# Reading a Helical Interface on an Omp10-like Lipoprotein

## The starting complex

The target is a homolog of the outer membrane lipoprotein Omp10 from Pseudomonadota, and the sequence used may be only one domain of it.

Target sequence: MKPFAILTLLATAAALASCQSQPRELRPMSSAPQATGVEGSWVDPNGIVSTFAGGTFSTRTTDTNQLLASGNYVNVSPTLVEINMTSLVRNTQSKVNCALATPAQLNCTTDSGAQFSLARRG

The binder is a 69-residue helical miniprotein.

Starting design: SRAEEIIEELRRRGELTDRGARILREFIRDYLAGKASRRFFRNVMRKYFGPDISELIDLIEREKRALQQ

Computed backbone of the complex, before any changes:
């Protein structure tokens, strides 16, 4: 009965509704749920938690959940991340480079040369 | 108090934000109440509040020792 004239409308909407098209990205070809990259929560020996999610970085206390710093990160490579963060307690900005030594250990160096390590929290 | 004078001076000089001063007071309160270790207190203070906080750290450490003995 209908020769698919309706299909013409779908083709038009798909091109400009890129926001709609993003659902297809929900099916990555990943068969192993491994902690790749920096995404997730990480803790230092003092119990300060750093969280990496969707390009956003934050650091909080575990006891009182107080936000100490926030910022953004970019993956320089599968094992290297560059963080641009702002201290919310001093209103200062810094750059931190972190490397995944293992899937559960992140080794970081600040732009002043200070070094520290984080362990994956979960 | 002397600790509060130091905190307010840092705020006045623009070396602490209002958020920073509130968080700093909470860290001090928790440390003095025994809710946080000495290592946690010293490391957090130096890492997030910088070298200008050394006088305050020394003051609070003396206060903590007096409370313990």

Structures and outcomes here were all computed, not measured, so experiments might show different binding effects.

The starting design sat on the target mainly through helices 2 and 3 and the loop just before helix 2. In that loop, binder T17 hydrogen-bonded to the backbone of target L88 and V89, and its own backbone paired with that of V89. Along helix 2, R19 lay against target L88, I23 against Q66 and L68, and F27 against T61, while E26 hydrogen-bonded to Q66. On helix 3, F40 and N43 met target N46, Y48 covered I48, T59 and L68, and F49 rested on V89, with its backbone hydrogen-bonded to R90.

The designs below are told in order. Each was compared with the incumbent, the design with the best predicted binding so far, and replaced it only if it was predicted to bind better.

## Position 48, the start of helix 2 and the linking loop

The first design combined R39Y with Y48F, and predicted binding was essentially unchanged, so the starting design remained the incumbent. Both mutations lie on helix 3. Residue 39 had no steady target contact before or after. F48 covered the same target residues as Y48 had: I48, T59 and L68. The mutation removes only a hydroxyl, which had no recorded polar partner on the target, and that probably explains why so little changed.

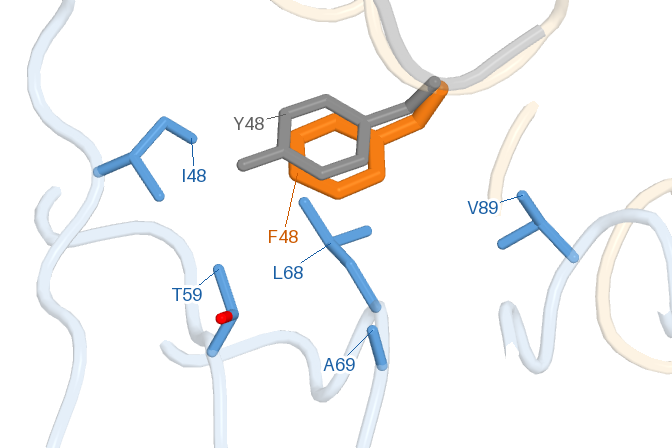
Close-up of Y48F, with the old side chain in gray, the new one in orange and target residues I48, T59, L68, A69 and V89 in blue. Only one of the repeated predictions is pictured each time, with dashes for its possible hydrogen bonds; a bond that most other predictions lack is treated as absent in the text.

The next design carried a single mutation, G20N, near the start of helix 2, and it brought a large predicted loss. The incumbent stayed. G20 had only grazed target L88 and V89, yet with asparagine there the model could no longer place the residue confidently against the target. A likely reason is size: glycine has no side chain, and there may be no room for one this close to the target.

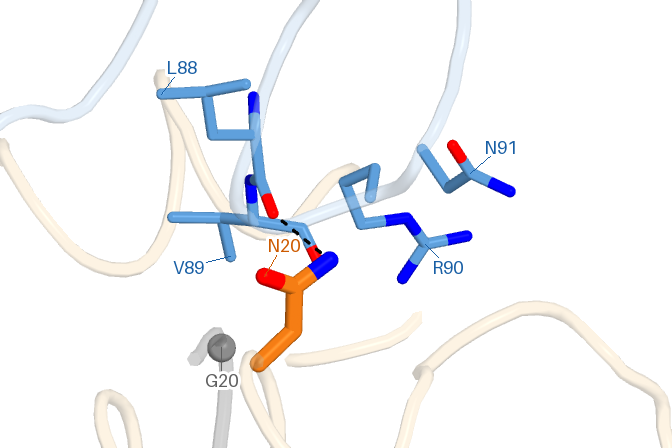
Close-up of G20N beside target residues L88, V89, R90 and N91.

K35R, in the loop between helices 2 and 3, was predicted to be harmless, neither helping nor hurting, and was not carried forward. Neither lysine nor arginine touched the target steadily, and both are positively charged. The one recorded difference was elsewhere, where Y48 no longer reached target T59.

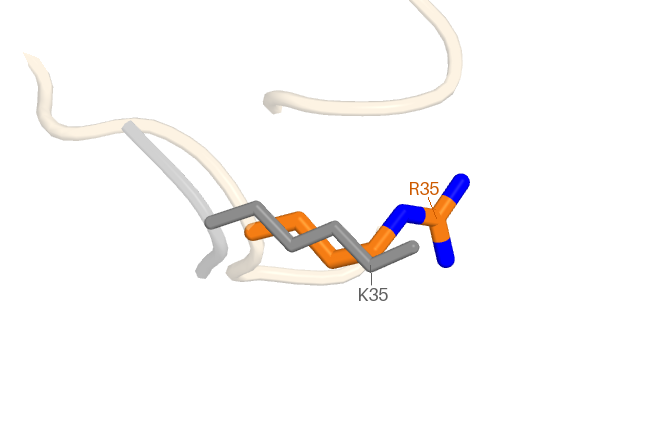
Close-up of K35R, where no target residue is close enough to be drawn.

Y48A was then paired with R62E on helix 4, and predicted binding was stronger. This design became the incumbent, with both mutations kept. The tyrosine's contacts with I48, T59 and L68 gave way to marginal touches on L68, S87, V89 and R90. F40 also moved off N46, but T17 now reached R90 and K47 reached I48. One inference is that the smaller alanine let neighboring residues settle against the target. Residue 62 had no steady target contact either way, but the pair was not separated, so its share is unknown.

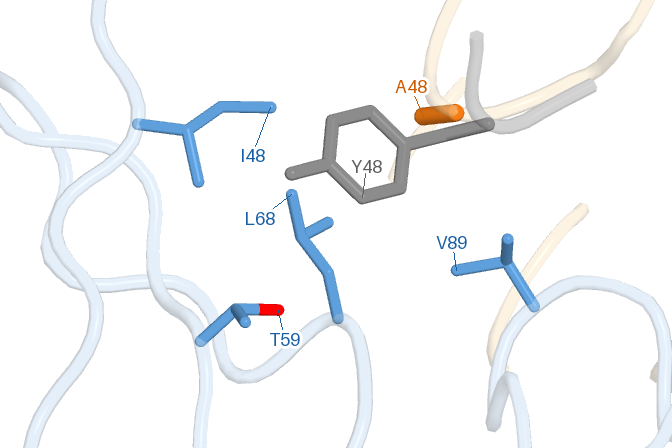
Close-up of Y48A, with target residues I48, T59, L68 and V89.

## Helix 3 over I48 and the loop facing R90

V44L, a single mutation on helix 3, gave a large predicted gain and was added to the incumbent. V44 had only skimmed target N46 and T61, whereas L44 packed against I48. Leucine is larger than valine and just as nonpolar, so it plausibly fills more of the space beside this isoleucine. Around it, F40 returned to N46, the backbone of E15 hydrogen-bonded to R90, and D52 formed a salt bridge with R90. T17 let go of R90.

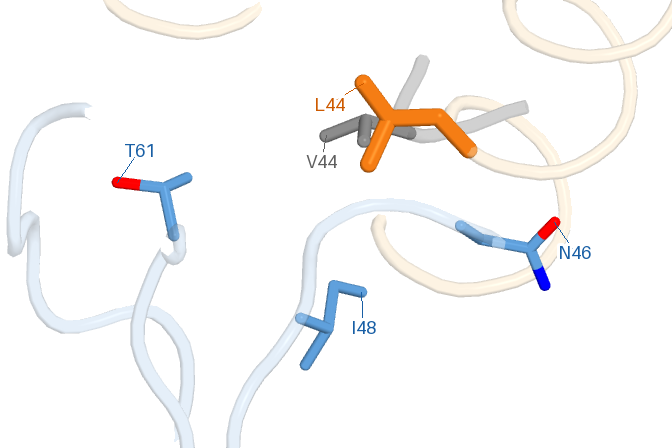
Close-up of V44L, with target residues N46, I48 and T61.

E15W, in the loop before helix 2, was predicted to be strongly harmful, and E15 was retained. The tryptophan kept the backbone hydrogen bond to R90 and even stacked its side chain on that residue, but the salt bridge between D52 and R90 disappeared. The loss may partly reflect poorer charge balance, since glutamate is negative, R90 is positive and tryptophan is neutral.

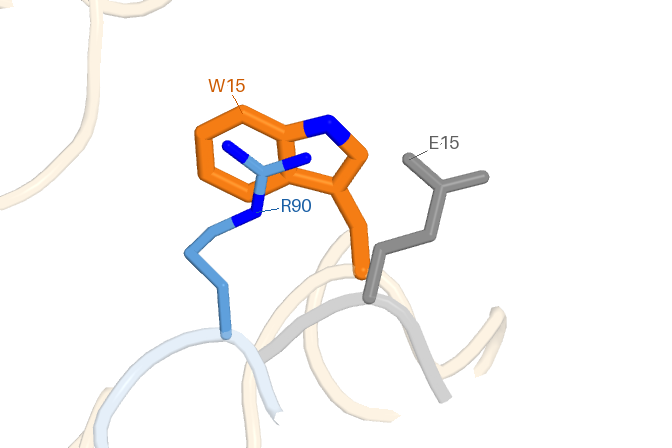
Close-up of E15W beside target residue R90.

## The inner face of helix 2

A triple design changed R19A and I23T on helix 2 together with D52L in the loop after helix 3. Predicted affinity was much lower, and none of the three was kept. In the incumbent, R19 lay on target L88, I23 on Q66 and L68, and D52 paired with R90; the model placed none of the replacements confidently. Each swap gives up something plain: bulk at 19, greasy surface at 23 and charge at 52. Which mattered most cannot be told.

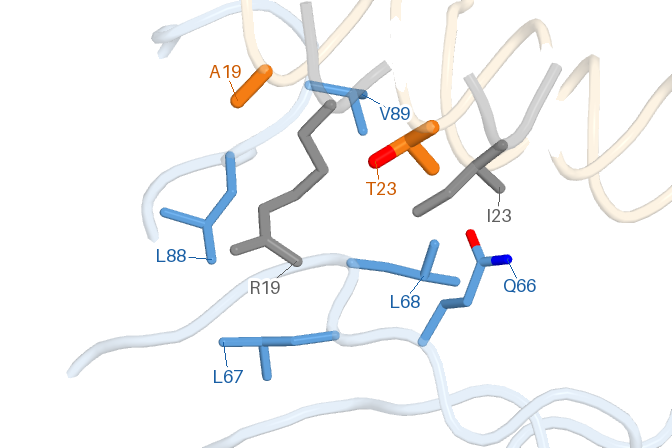
Close-up of I23T and R19A, with target residues Q66, L67, L68, L88 and V89.

R19Q with I23M revisited two of those positions, and again there was a large predicted loss, leaving the incumbent in place. Q19 only grazed L67 and L88. M23 stayed on Q66 but exchanged L68 for V89. A48 picked up L68, while E15 lost its backbone hydrogen bond to R90. Methionine is nonpolar like isoleucine but more flexible, which may make it a looser fit, though the change at 19 could be equally to blame.

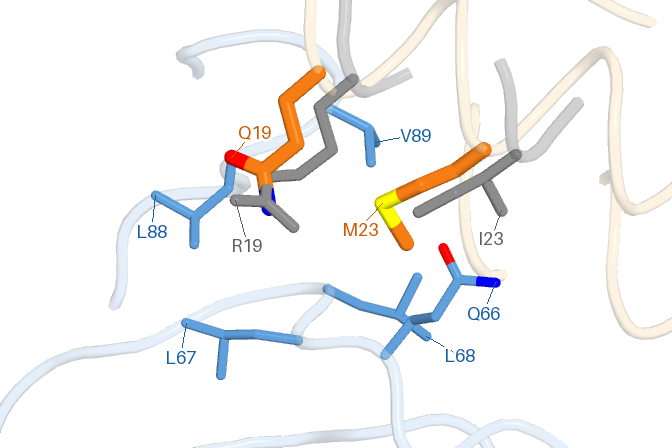
Close-up of I23M and R19Q, with target residues Q66, L67, L68, L88 and V89.

E5R on helix 1, M45A on helix 3 and I53V in the loop beyond it were tried together, and predicted binding stayed level. The incumbent was unchanged. None of the three positions touched the target steadily before or after, which fits the flat result. T17 did gain R90 and R19 gained V89, with no visible benefit.

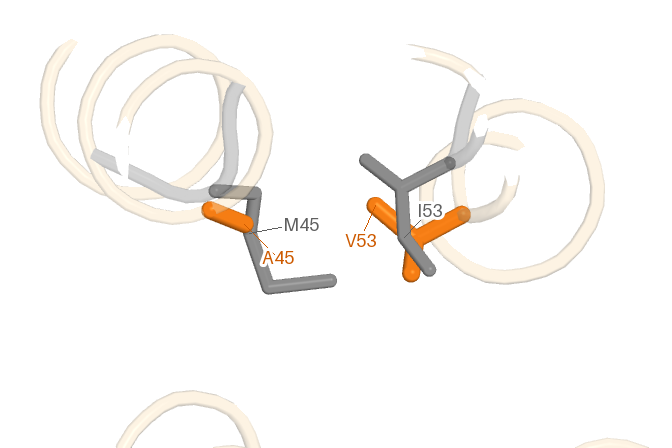
Close-up of I53V and M45A, where no target residue is close enough to be drawn.

G20R put a long, charged side chain at the glycine near the start of helix 2, and it too was predicted to be severely harmful. G20 stayed. As with asparagine, the new residue had no confident placement against the target. Two quite different side chains failing alone at this position, in the model, strengthens the inference that bulk itself is the problem.

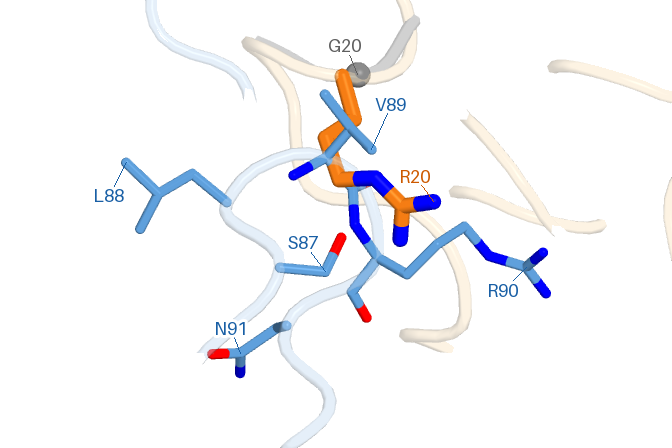
Close-up of G20R, laid onto the earlier design's pose, with target residues S87, L88, V89, R90 and N91.

## The far end of helix 2, near D63 and Q66

E26L and D30R on helix 2 came with M45A on helix 3, and the result was a predicted gain. All three joined the incumbent. E26 had hydrogen-bonded to target Q66; L26 instead packed on T64 and Q66. D30 had made no steady contact, whereas R30 formed a salt bridge with D63 and lay on T64. Replacing a negative charge with a positive one near an aspartate is a plausible source of help. A45 still touched nothing. Elsewhere there was a trade: T17 gained R90, L44 gained T61 and F40 moved from N46 to D63, while K47 lost a salt bridge with D44 and E15 its backbone hydrogen bond to R90. The gain belongs to the set, not to any one member.

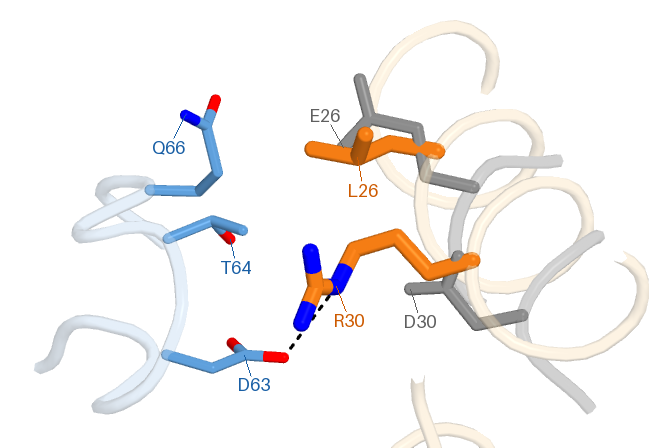
Close-up of E26L and D30R, with target residues D63, T64 and Q66.

R22P on helix 2 was joined by L44M on helix 3, and predicted binding was far weaker, so neither was kept. R22 had hydrogen-bonded to Q66, a contact that proline lost. M44 held T61 but swapped I48 for G47. K47 regained its salt bridge with D44, which did not rescue the design. Proline tends to disrupt helices, so R22P is a reasonable suspect, but L44M was not tested apart from it.

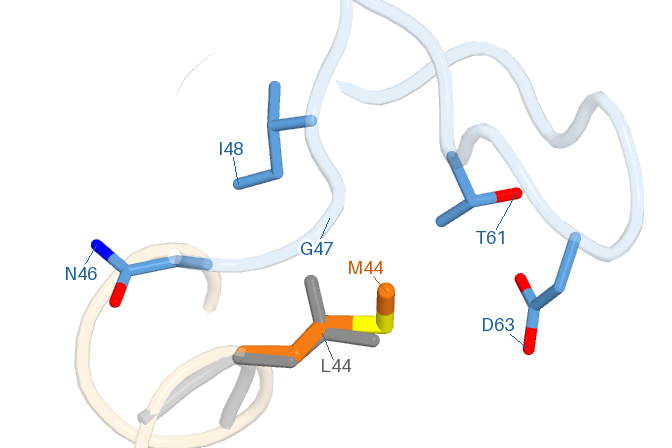
Close-up of L44M, with target residues N46, G47, I48, T61 and D63.

## The T17 loop and the rim around D63

T17S, alone in the loop before helix 2, left predicted affinity about the same, and the threonine stayed. S17 kept the hydrogen bonds to the backbone of L88 and V89, as well as the backbone pairing with V89. It lost the packing on R90 and N91. Since both residues carry a hydroxyl, the preserved hydrogen bonds probably account for the even result.

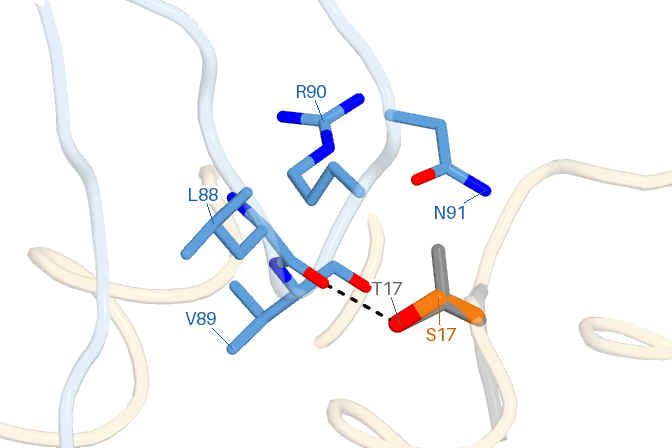
Close-up of T17S, with target residues L88, V89, R90 and N91.

E15D in the loop was combined with F27Y and R30D on helix 2, and the set was predicted to be highly damaging. The incumbent held. D15 made only slight contact with V89 and R90. Y27 gained hydrogen bonds to T61, D63 and T64, but D30 lost both the salt bridge with D63 and the packing on T64. Two aspartates facing each other would be expected to repel, which may have outweighed the tyrosine's new bonds.

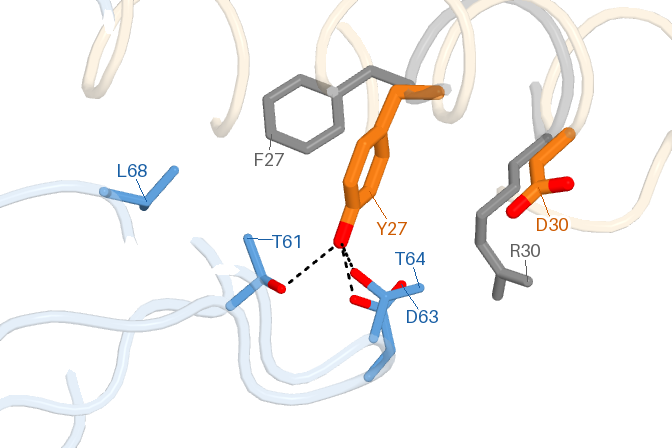
Close-up of F27Y and R30D, with target residues T61, D63, T64 and L68.

E15Q, L44M and K47R formed another triple, again with a large predicted loss, and were not carried forward. Q15 barely met V89 and R90. M44 kept T61 but lost I48. R47 looked richer on paper, with a salt bridge to D44 and packing on N46, I48 and F116. The loss of leucine's contact with I48 may have contributed, but the three changes cannot be separated.

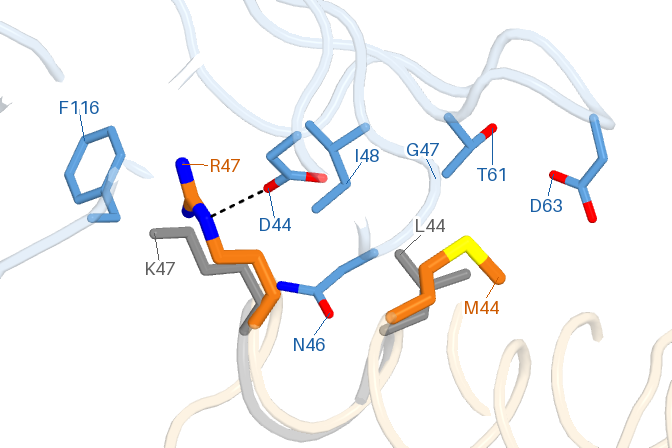
Close-up of K47R and L44M, with target residues D44, N46, G47, I48, T61, D63 and F116.

G14D in the loop, with L26Y and F27Y on helix 2, was predicted to bind less well than the incumbent, which therefore remained. D14, like G14, only brushed R90. Y26 kept T64 but lost Q66, while Y27 held T61 and added packing and a hydrogen bond at D63. Meanwhile the unchanged R30 lost its salt bridge with D63 and its packing on T64, and F40 left D63. Two bulkier tyrosines may have crowded this corner.

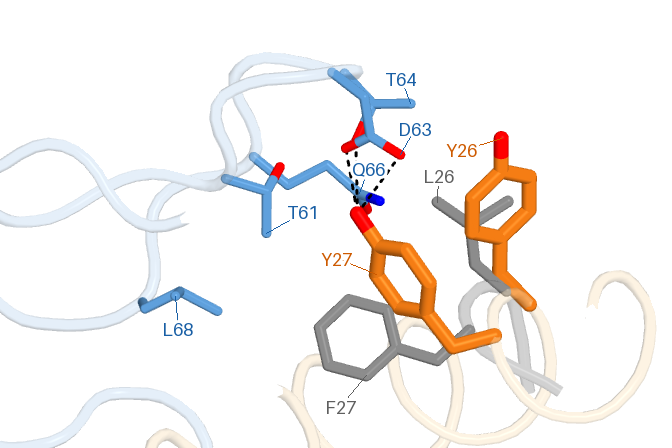
Close-up of F27Y and L26Y, with target residues T61, D63, T64, Q66 and L68.

The overall best was thus the design carrying Y48A, R62E, V44L, E26L, D30R and M45A, with a large predicted gain over the starting design.

Final design: SRAEEIIEELRRRGELTDRGARILRLFIRRYLAGKASRRFFRNLARKAFGPDISELIDLIEEEKRALQQ

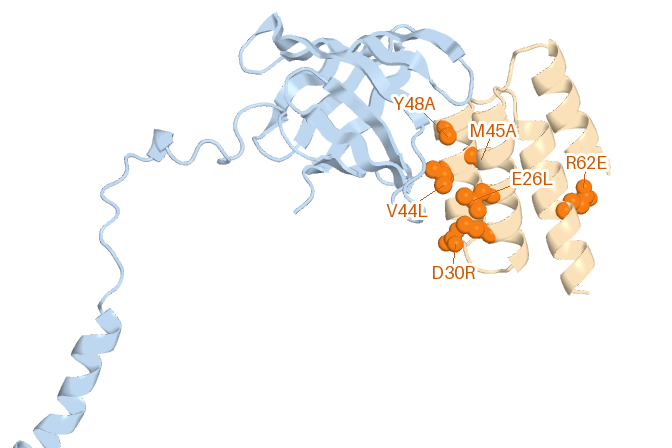
The whole final complex, with the target in pale blue, the binder in pale orange and the side chains that differ from the start as orange spheres.

## What this target wants from a binder

The predictions favor a small hydroxyl residue at 17, where threonine and serine both hold the backbone of target L88 and V89. They favor glycine at 20, the clearest restriction seen, since asparagine and arginine each brought a large loss alone. At 15 they favor glutamate over tryptophan; aspartate and glutamine appeared only in losing combinations.

Along helix 2, the favored pattern is arginine at 19 against L88, arginine at 22 for Q66 and isoleucine at 23 over Q66 and L68, though every change there was tested in company. Farther along, leucine at 26 and arginine at 30 suit T64, Q66 and D63 as a pair. Negative charge at 30 is best avoided, and phenylalanine at 27 is the safer choice, as tyrosine appeared in two losing sets despite its added polar contacts.

On helix 3, leucine at 44 is the best-supported choice, a clear improvement over valine beside I48; methionine featured only in losing sets. Alanine at 48 is favored over tyrosine, with the caveat that R62E came with it. Residues that never touch the target, such as 35, 39 and 45, offered no sign of a benefit of their own. Finally, more contacts did not guarantee stronger predicted binding: what the predictions favor is nonpolar fit over I48 and L68, positive charge near D63 and no bulk at G20.